# Side-chain changes in a minibinder against dUTP diphosphatase

The surface of dUTP diphosphatase covered by this 84-residue minibinder comprised an exposed strand edge, the sheet face beside it and several neighbouring loops. All structures and binding outcomes described here were computational predictions, and none came from an assay.

Target sequence: MKRGFIVTNDSVSKPKRSTSRSAGYDFVSPVEVLIKPGDKVMIDSCVRVYCNKNEYLACHIRSSLGSRGITLTNCTGIIDSDYFDTGNTIKMMLINNGEEPVLIDKGDRVMQGIFCEYLLADDDDVTVERTGGLGSTGN

Starting binder sequence: GIYEEKKVQVYVPKNGKPIQVAEFDANDPVENAVFDALYDIFQNGLSSIEELRDLGYSEEQLELFKEYEEKFKENGVISEDFEF

Structure prediction before any mutation:
Amino acid sequence: MKRGFIVTNDSVSKPKRSTSRSAGYDFVSPVEVLIKPGDKVMIDSCVRVYCNKNEYLACHIRSSLGSRGITLTNCTGIIDSDYFDTGNTIKMMLINNGEEPVLIDKGDRVMQGIFCEYLLADDDDVTVERTGGLGSTGN
Amino acid sequence: GIYEEKKVQVYVPKNGKPIQVAEFDANDPVENAVFDALYDIFQNGLSSIEELRDLGYSEEQLELFKEYEEKFKENGVISEDFEF
């Protein structure tokens, strides 16, 4: 497998690009939810992602939501290739930092994911693998 | 203000319908930590409560999180393999 999506719920479709020149794959909400100013919401996307070990999925809020103050918890969601090993679906973790309530309807596009490659620093020597979700003991 | 009540809400779909698995008070530091813990679990691929403790969660925060073990596992929020 090189890179792709696995849907875990029949009511959800695989992420798709909007056009042939779009960089991102659109993740939709499988549920209707109202996010009031200051609310924090987790929505299970029902999508698993896989990619090569030198790749990751970069997740970005859709501009239609971002312009109304909705953000992903960490601005850009970085999904490492070994996230697949956890068995978890991608969770869309949202915060309304705006001043107005925002309604997300079932089927609305929430965020987009872009498959990216990454590079290592010359002196990188990390070999620790994720073990049941650890990655490292780094604290 | 009209939006002083801030919520943490956890949704999964089940049989095509939205299921709100949990709701917490975002203004309560202990309850809000449930959202932060879920974020850390998914962002860092954590597999145990001990890893959350190593990140600095208080025992009170962890005890609240543990109360949701069954709900979170039954609804697929967290893997069955997560060690509470």
């Amino acid at each position: 497998m090189k890179r792709g999506f696995i849907v875990t719920n029949d009511s959800v479709s695989k992420p798709k690009r909007s056009t042939s020149r779009s960089a991102g794959y659109d993740f939709v909400s499988p549920v209707e939810v109202l996010i009031k100013p200051g609310d924090k919401v987790m929505i299970d996307s029902c999508v698993r992602v896989y990619c090569n070990k030198n790749e990751y999925l970069a997740c970005h809020i859709r501009s239609s939501l971002g312009s109304r103050g909705i953000t992903l918890t960490n601005c850009t969601g970085i999904i490492d290739s070994d996230y697949f090993d956890t068995g978890n679906t991608i969770k869309m973790m949202l915060i309304n930092n705006g001043e107005e309530p925002v309604l997300i309807d079932k089927g609305d596009r929430v965020m987009q994911g872009i498959f990216c490659e990454y590079l290592l620093a010359d002196d990188d020597d990390v070999t620790v693998e994720r073990t049941g979700g650890l990655g490292s003991t780094g604290n | 203000g009209i939006y002083e009540e801030k919520k943490v809400q956890v949704y999964v779909p089940k049989n095509g319908k939205p299921i709100q698995v949990a709701e917490f008070d975002a203004n309560d530091p202990v309850e809000n930590a449930v959202f932060d813990a879920l974020y850390d679990i998914f962002q860092n691929g954590l597999s145990s409560i001990e890893e959350l403790r190593d990140l600095g969660y208080s025992e009170e925060q962890l005890e609240l999180f543990k109360e949701y073990e069954e709900k979170f596992k039954e609804n697929g929020v967290i893997s069955e393999d997560f060690e509470f």

The binder's first strand paired, backbone to backbone, with target Lys40, Met42 and Asp44, while its first helix lay across target Asn74, Lys91 and Met93. Each design made one or more changes to the reference, meaning the best binder so far, initially the starting sequence.

## The end of the first helix

Bearing Phe42→Gln, the binder was predicted to bind far more strongly. The phenylalanine had rested against target Asn88 and Lys91. Glutamine kept the Lys91 contact, reached target Ile79 and Tyr83, and formed hydrogen bonds to Tyr83 and the Lys91 backbone. Its amide probably satisfied polar groups that a phenyl ring could only cover. This design became the reference.

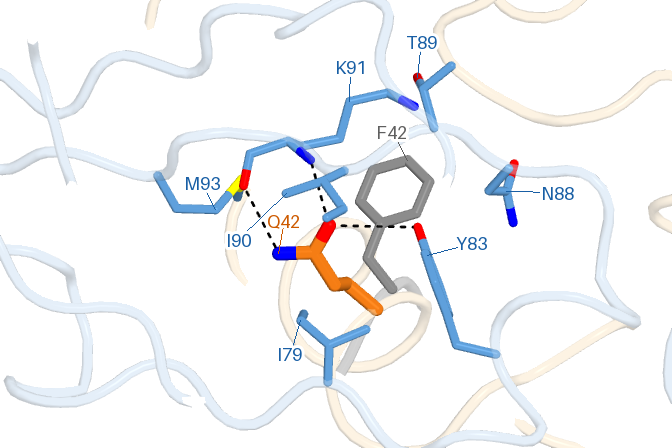
Phe42→Gln among target Ile79, Tyr83 and Lys91, with the old side chain gray, the new one orange and target residues blue. Each close-up shows one of several predicted models, with close polar atoms joined by dashes; some don't hold up in repeat predictions, and the text doesn't count them.

With Gly45→Gln, computed affinity decreased relative to the reference. Glycine had bonded through its backbone to target Arg130, whereas glutamine bonded to target Asp82 and Arg130 and touched Tyr83. Binder Ser79, however, lost its hold on target Thr86, Gly87 and Asn88, which may have outweighed the local gains.

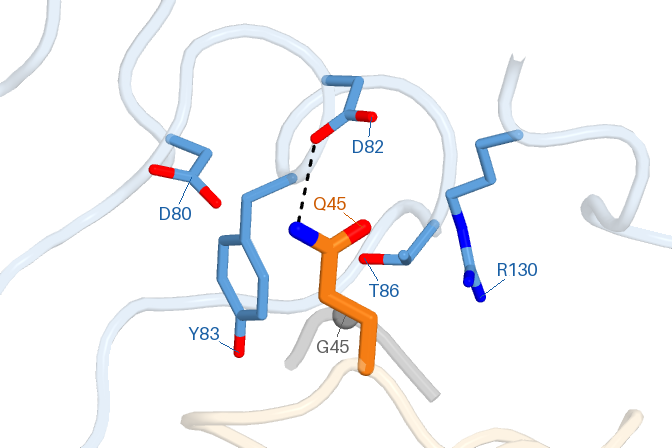
Gly45→Gln beside target Asp82, Tyr83 and Arg130.

Gln42→Phe + Gln43→Trp seemed to hurt predicted binding badly. Tryptophan spread over target Asn74, Gly77, Ile78, Ile79 and Met93, but the hydrogen bonds of both glutamines disappeared, as did the binder's backbone bonds to target Arg130. Added bulk apparently could not replace this polar network, although the tryptophan's own effect was not isolated.

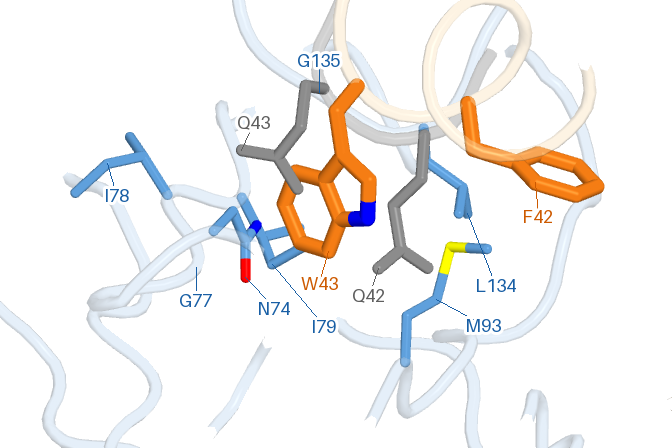
Gln42→Phe + Gln43→Trp with target Asn74, Ile78, Ile79 and Met93.

## The paired strand and the helix face

Pro13→Ile + Asn32→Ser + Gln42→Asn was modelled as unfavorable for binding. Isoleucine added a contact with target Asn9, but serine gave up the hydrogen bond to target Lys40. Asparagine at binder position 42 only grazed target Tyr83 and Lys91, suggesting that an amide one methylene shorter could not reach its partners.

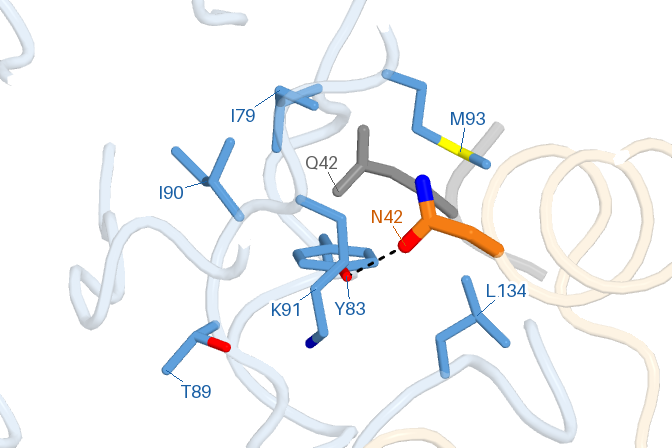
Gln42→Asn near target Tyr83 and Lys91.

Predicted binding strength for Tyr3→Phe + Pro13→Gly + Gln42→Glu was far lower than for the reference. Binder position 3 had no stable contact before or after, and glycine exchanged packing against target Pro30 and Cys46 for a backbone bond to Asn9. Glutamate stayed against target Tyr83 and Lys91 but made neither hydrogen bond. A carboxylate cannot donate to a backbone carbonyl, which may explain part of the loss.

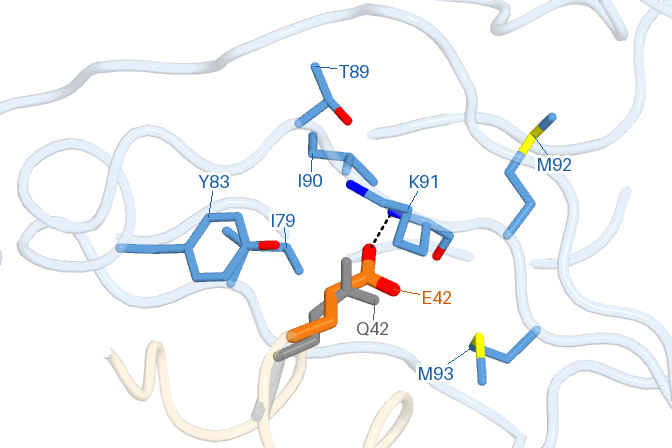
Gln42→Glu near target Ile79, Tyr83 and Lys91.

According to the prediction, Val10→Ile + Asn75→Tyr made binding stronger. Isoleucine lay against target Met42 as valine had, and binder position 75, in the third helix, made no lasting contact in either form. The contacts did not explain the gain or assign it to either change. Both passed into the reference.

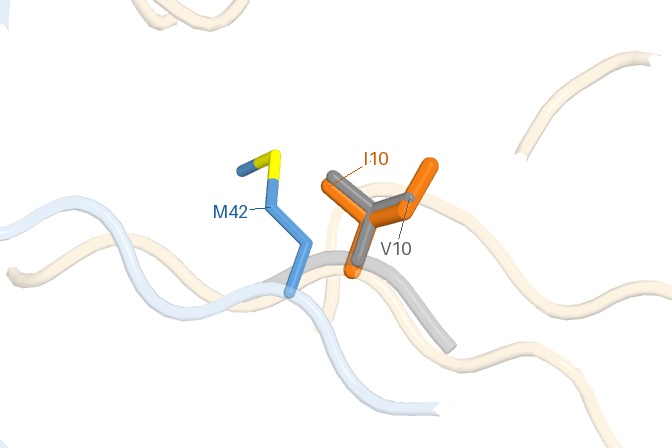
Val10→Ile against target Met42.

Carrying Val12→Ala + Tyr39→Glu, the binder was expected to bind with about unchanged strength. Alanine largely withdrew from target Asp44. Tyrosine had touched target Thr73 and bonded to Asn74, while glutamate bonded to both Thr73 and the Asn74 backbone. A loss and a gain may have cancelled, or neither mattered much, and the reference was kept.

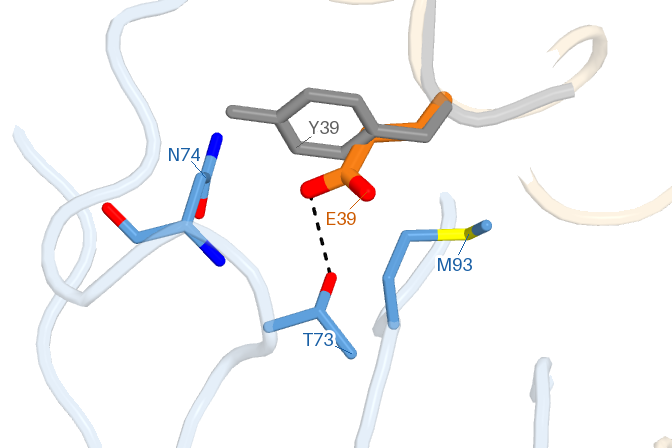
Tyr39→Glu beside target Thr73, Asn74 and Met93.

## The helix tip and adjoining loop

When Gly45→Gln was made in the current reference, computed affinity roughly matched it. Glutamine settled against target Asp80, Asp82 and Tyr83, while binder positions 44 and 45 lost their backbone bonds to target Arg130. In neither background did a longer side chain here bring an advantage, and glycine stayed.

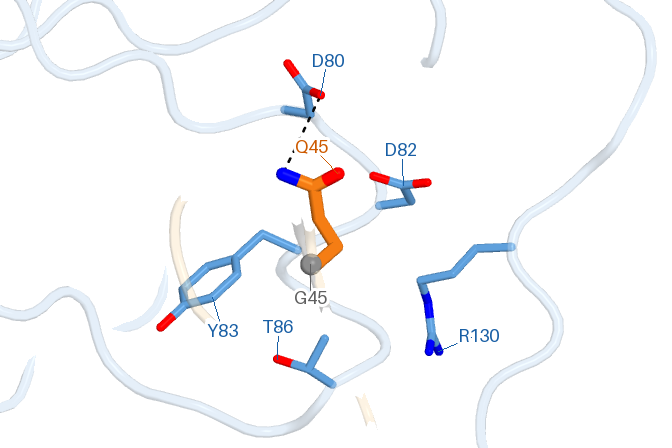
Gly45→Gln with target Asp80, Asp82, Tyr83 and Arg130.

Gln43→His seemed not to matter for predicted binding and was not retained. Glutamine had only brushed target Asn74, Gly77, Ile78 and Ile79 in this reference, and histidine sat just as loosely by target Asn74, Ile78 and Asp80. One lightly engaged polar group had apparently replaced another.

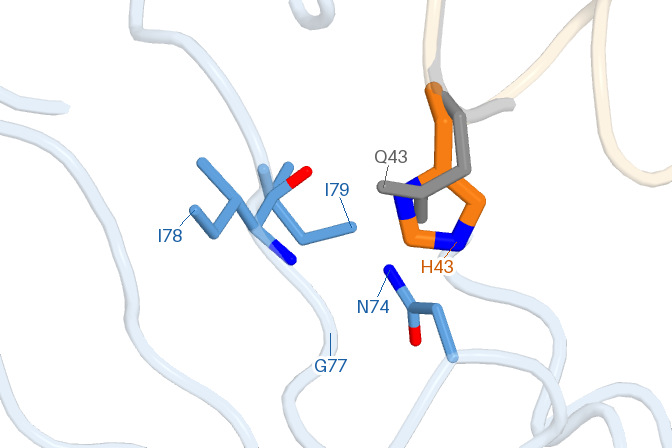
Gln43→His near target Asn74, Gly77 and Ile78.

## The strand edge and adjacent sheet

Gln9→Met + Pro13→Val + Tyr39→Glu was computed to be favorable for binding. Methionine preserved the strand pairing and added packing against target Asp39 and Val41, a plausible fit for a flexible nonpolar chain. Valine kept proline's contacts with target Pro30 and Cys46 and also reached Asn9. Glutamate again bonded to target Thr73 and the Asn74 backbone, and binder Asp36 gained a salt bridge with target Lys40. No single change could be credited, and all three entered the reference.

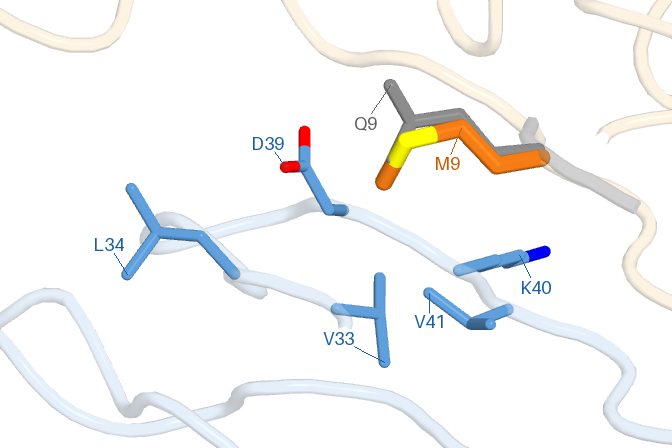
Gln9→Met alongside target Asp39, Lys40 and Val41.

Modelled binding strength for Ile10→Asp + Gly16→His + Gln43→Lys fell far below that of the reference. No reliable placement of the binder emerged, so the new contacts were unknown. Previously, isoleucine had covered target Met42, glycine had skimmed target Asn9, and glutamine had bonded to the target Ile78 backbone. A charge facing nonpolar Met42 was one possible cause.

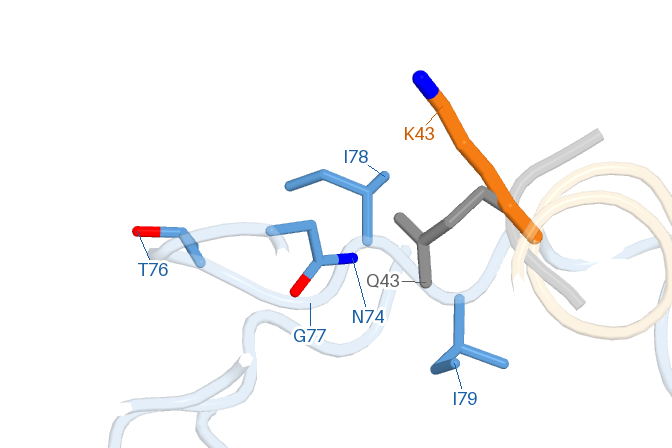
Gln43→Lys with target Asn74, Gly77 and Ile78.

On the prediction for Glu39→Gln, binding was essentially no different, and glutamate was kept. Glutamine retained the hydrogen bond to target Thr73 but lost the contacts with Asn74, suggesting that a negative charge was not essential here.

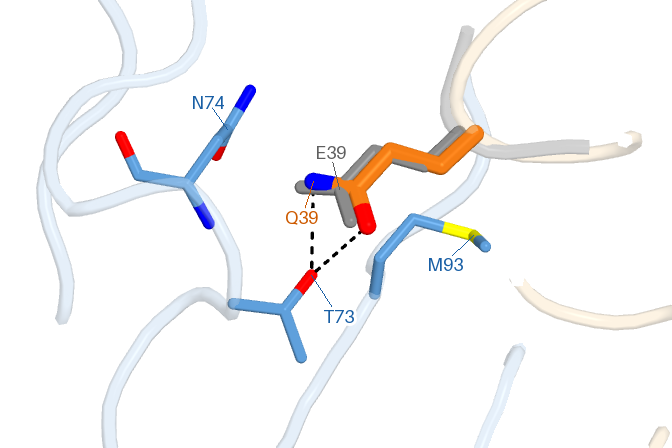
Glu39→Gln beside target Thr73 and Asn74.

Bearing Met9→Trp + Val12→Tyr + Phe35→Tyr, the binder was predicted to bind far less strongly. Tryptophan lost methionine's contact with target Asp39, and binder Tyr12 stayed on target Asp44. Binder Tyr35 kept the phenylalanine's neighbours and added hydrogen bonds to the backbone of target Val41 and Leu94. These contacts hardly explained so large a loss, though crowding by the larger side chains was conceivable.

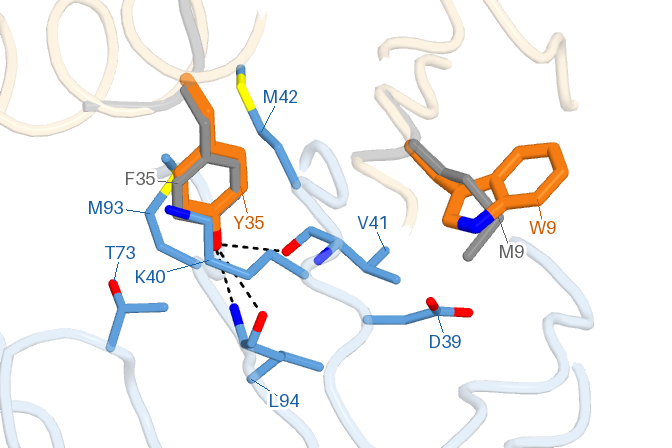
Phe35→Tyr + Met9→Trp among target Asp39, Val41, Met93 and Leu94.

For Phe35→Met + Glu39→Gln + Asp81→Asn, expected affinity decreased relative to the reference. Methionine touched target Lys40, Val41, Met42 and Met93 but no longer Thr73. Glutamine lost the bond to the target Asn74 backbone, and binder position 81 moved from target Gly133 to a faint contact with Leu134. Since Glu39→Gln alone had been neutral, the other changes were likelier causes, perhaps because methionine filled the site less well than a ring.

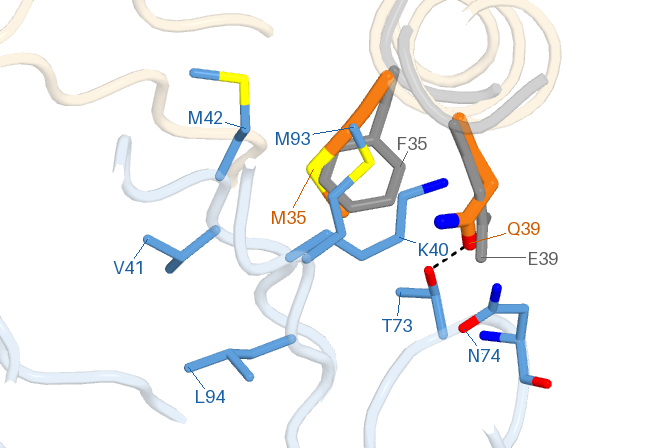
Phe35→Met + Glu39→Gln with target Met42, Thr73, Asn74 and Met93.

## The amino-terminal loop and first strand

Tyr3→Ser appeared to have no bearing on modelled binding and was not adopted. The tyrosine had touched target Lys36, Pro37 and Pro101 in the starting complex, but it had no persistent contact in the reference, and neither did serine. There was probably little to lose.

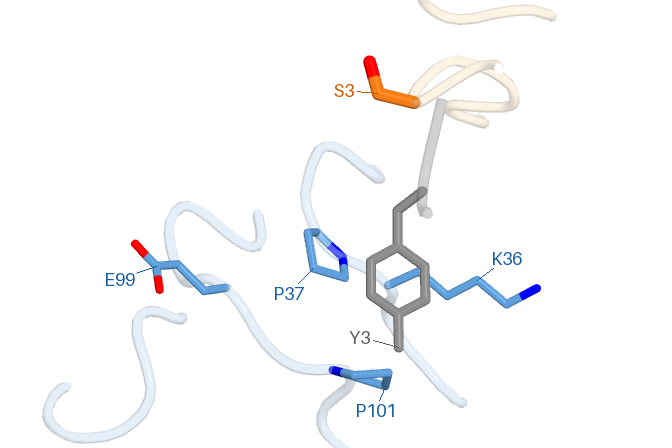
Tyr3→Ser with target Lys36, Pro37 and Pro101.

Val8→Leu + Tyr11→Ile + Val12→Leu was predicted to be strongly unfavorable. All three positions kept their target partners: Lys40 for the first, Val31, Val33 and Val41 for the second, and Asp44 for the third. Elsewhere, binder Val13 left target Asn9, binder Asp36 lost its salt bridge, and binder Gln42 lost its bond to target Tyr83. Leucine favors strands less than valine does, and the reshaped strand may have shifted the whole binder.

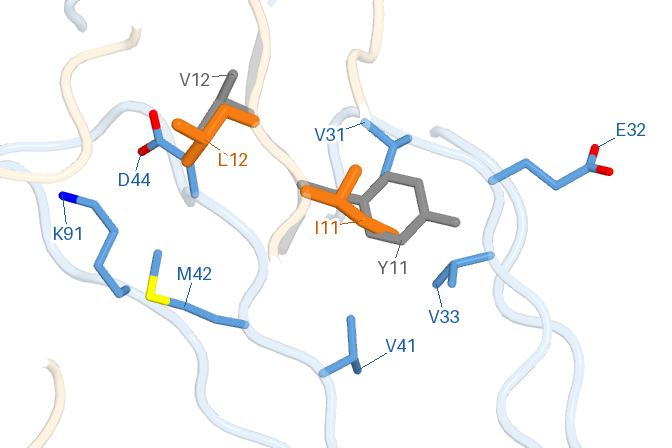
Tyr11→Ile + Val12→Leu against target Val31, Val33, Val41 and Asp44.

## The interface as a whole

The best design combined Gln9→Met + Val10→Ile + Pro13→Val + Tyr39→Glu + Phe42→Gln + Asn75→Tyr and was predicted to bind far more strongly than the starting binder.

Final binder sequence: GIYEEKKVMIYVVKNGKPIQVAEFDANDPVENAVFDALEDIQQNGLSSIEELRDLGYSEEQLELFKEYEEKFKEYGVISEDFEF

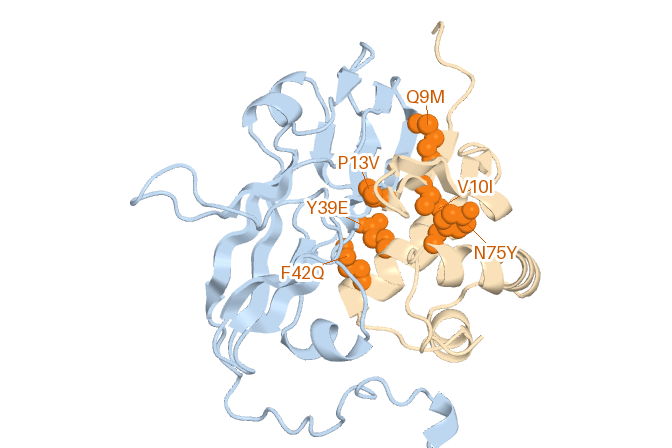
The final complex, with the target pale blue, the binder pale orange and side chains that differ from the start as orange spheres.

The predictions most clearly favored glutamine at binder position 42, where a neutral amide was long enough to bond to both target Tyr83 and the Lys91 backbone. Along the paired strand they favored binder Met9, Ile10 and Val13, with Val8, Tyr11 and Val12 preserved, although this evidence came from combined changes. On the helix they favored keeping binder Phe35 against target Val41, Met42 and Met93, and accepted either glutamate or glutamine at position 39 as a partner for target Thr73. Glycine sufficed at binder position 45, whose backbone engaged target Arg130.

The predictions disfavored designs that replaced binder Gln42 or Phe35, put a charge opposite target Met42, or enlarged binder Val8 or Val12. Extra local contacts did not help when they came at the cost of hydrogen bonds around the end of the helix.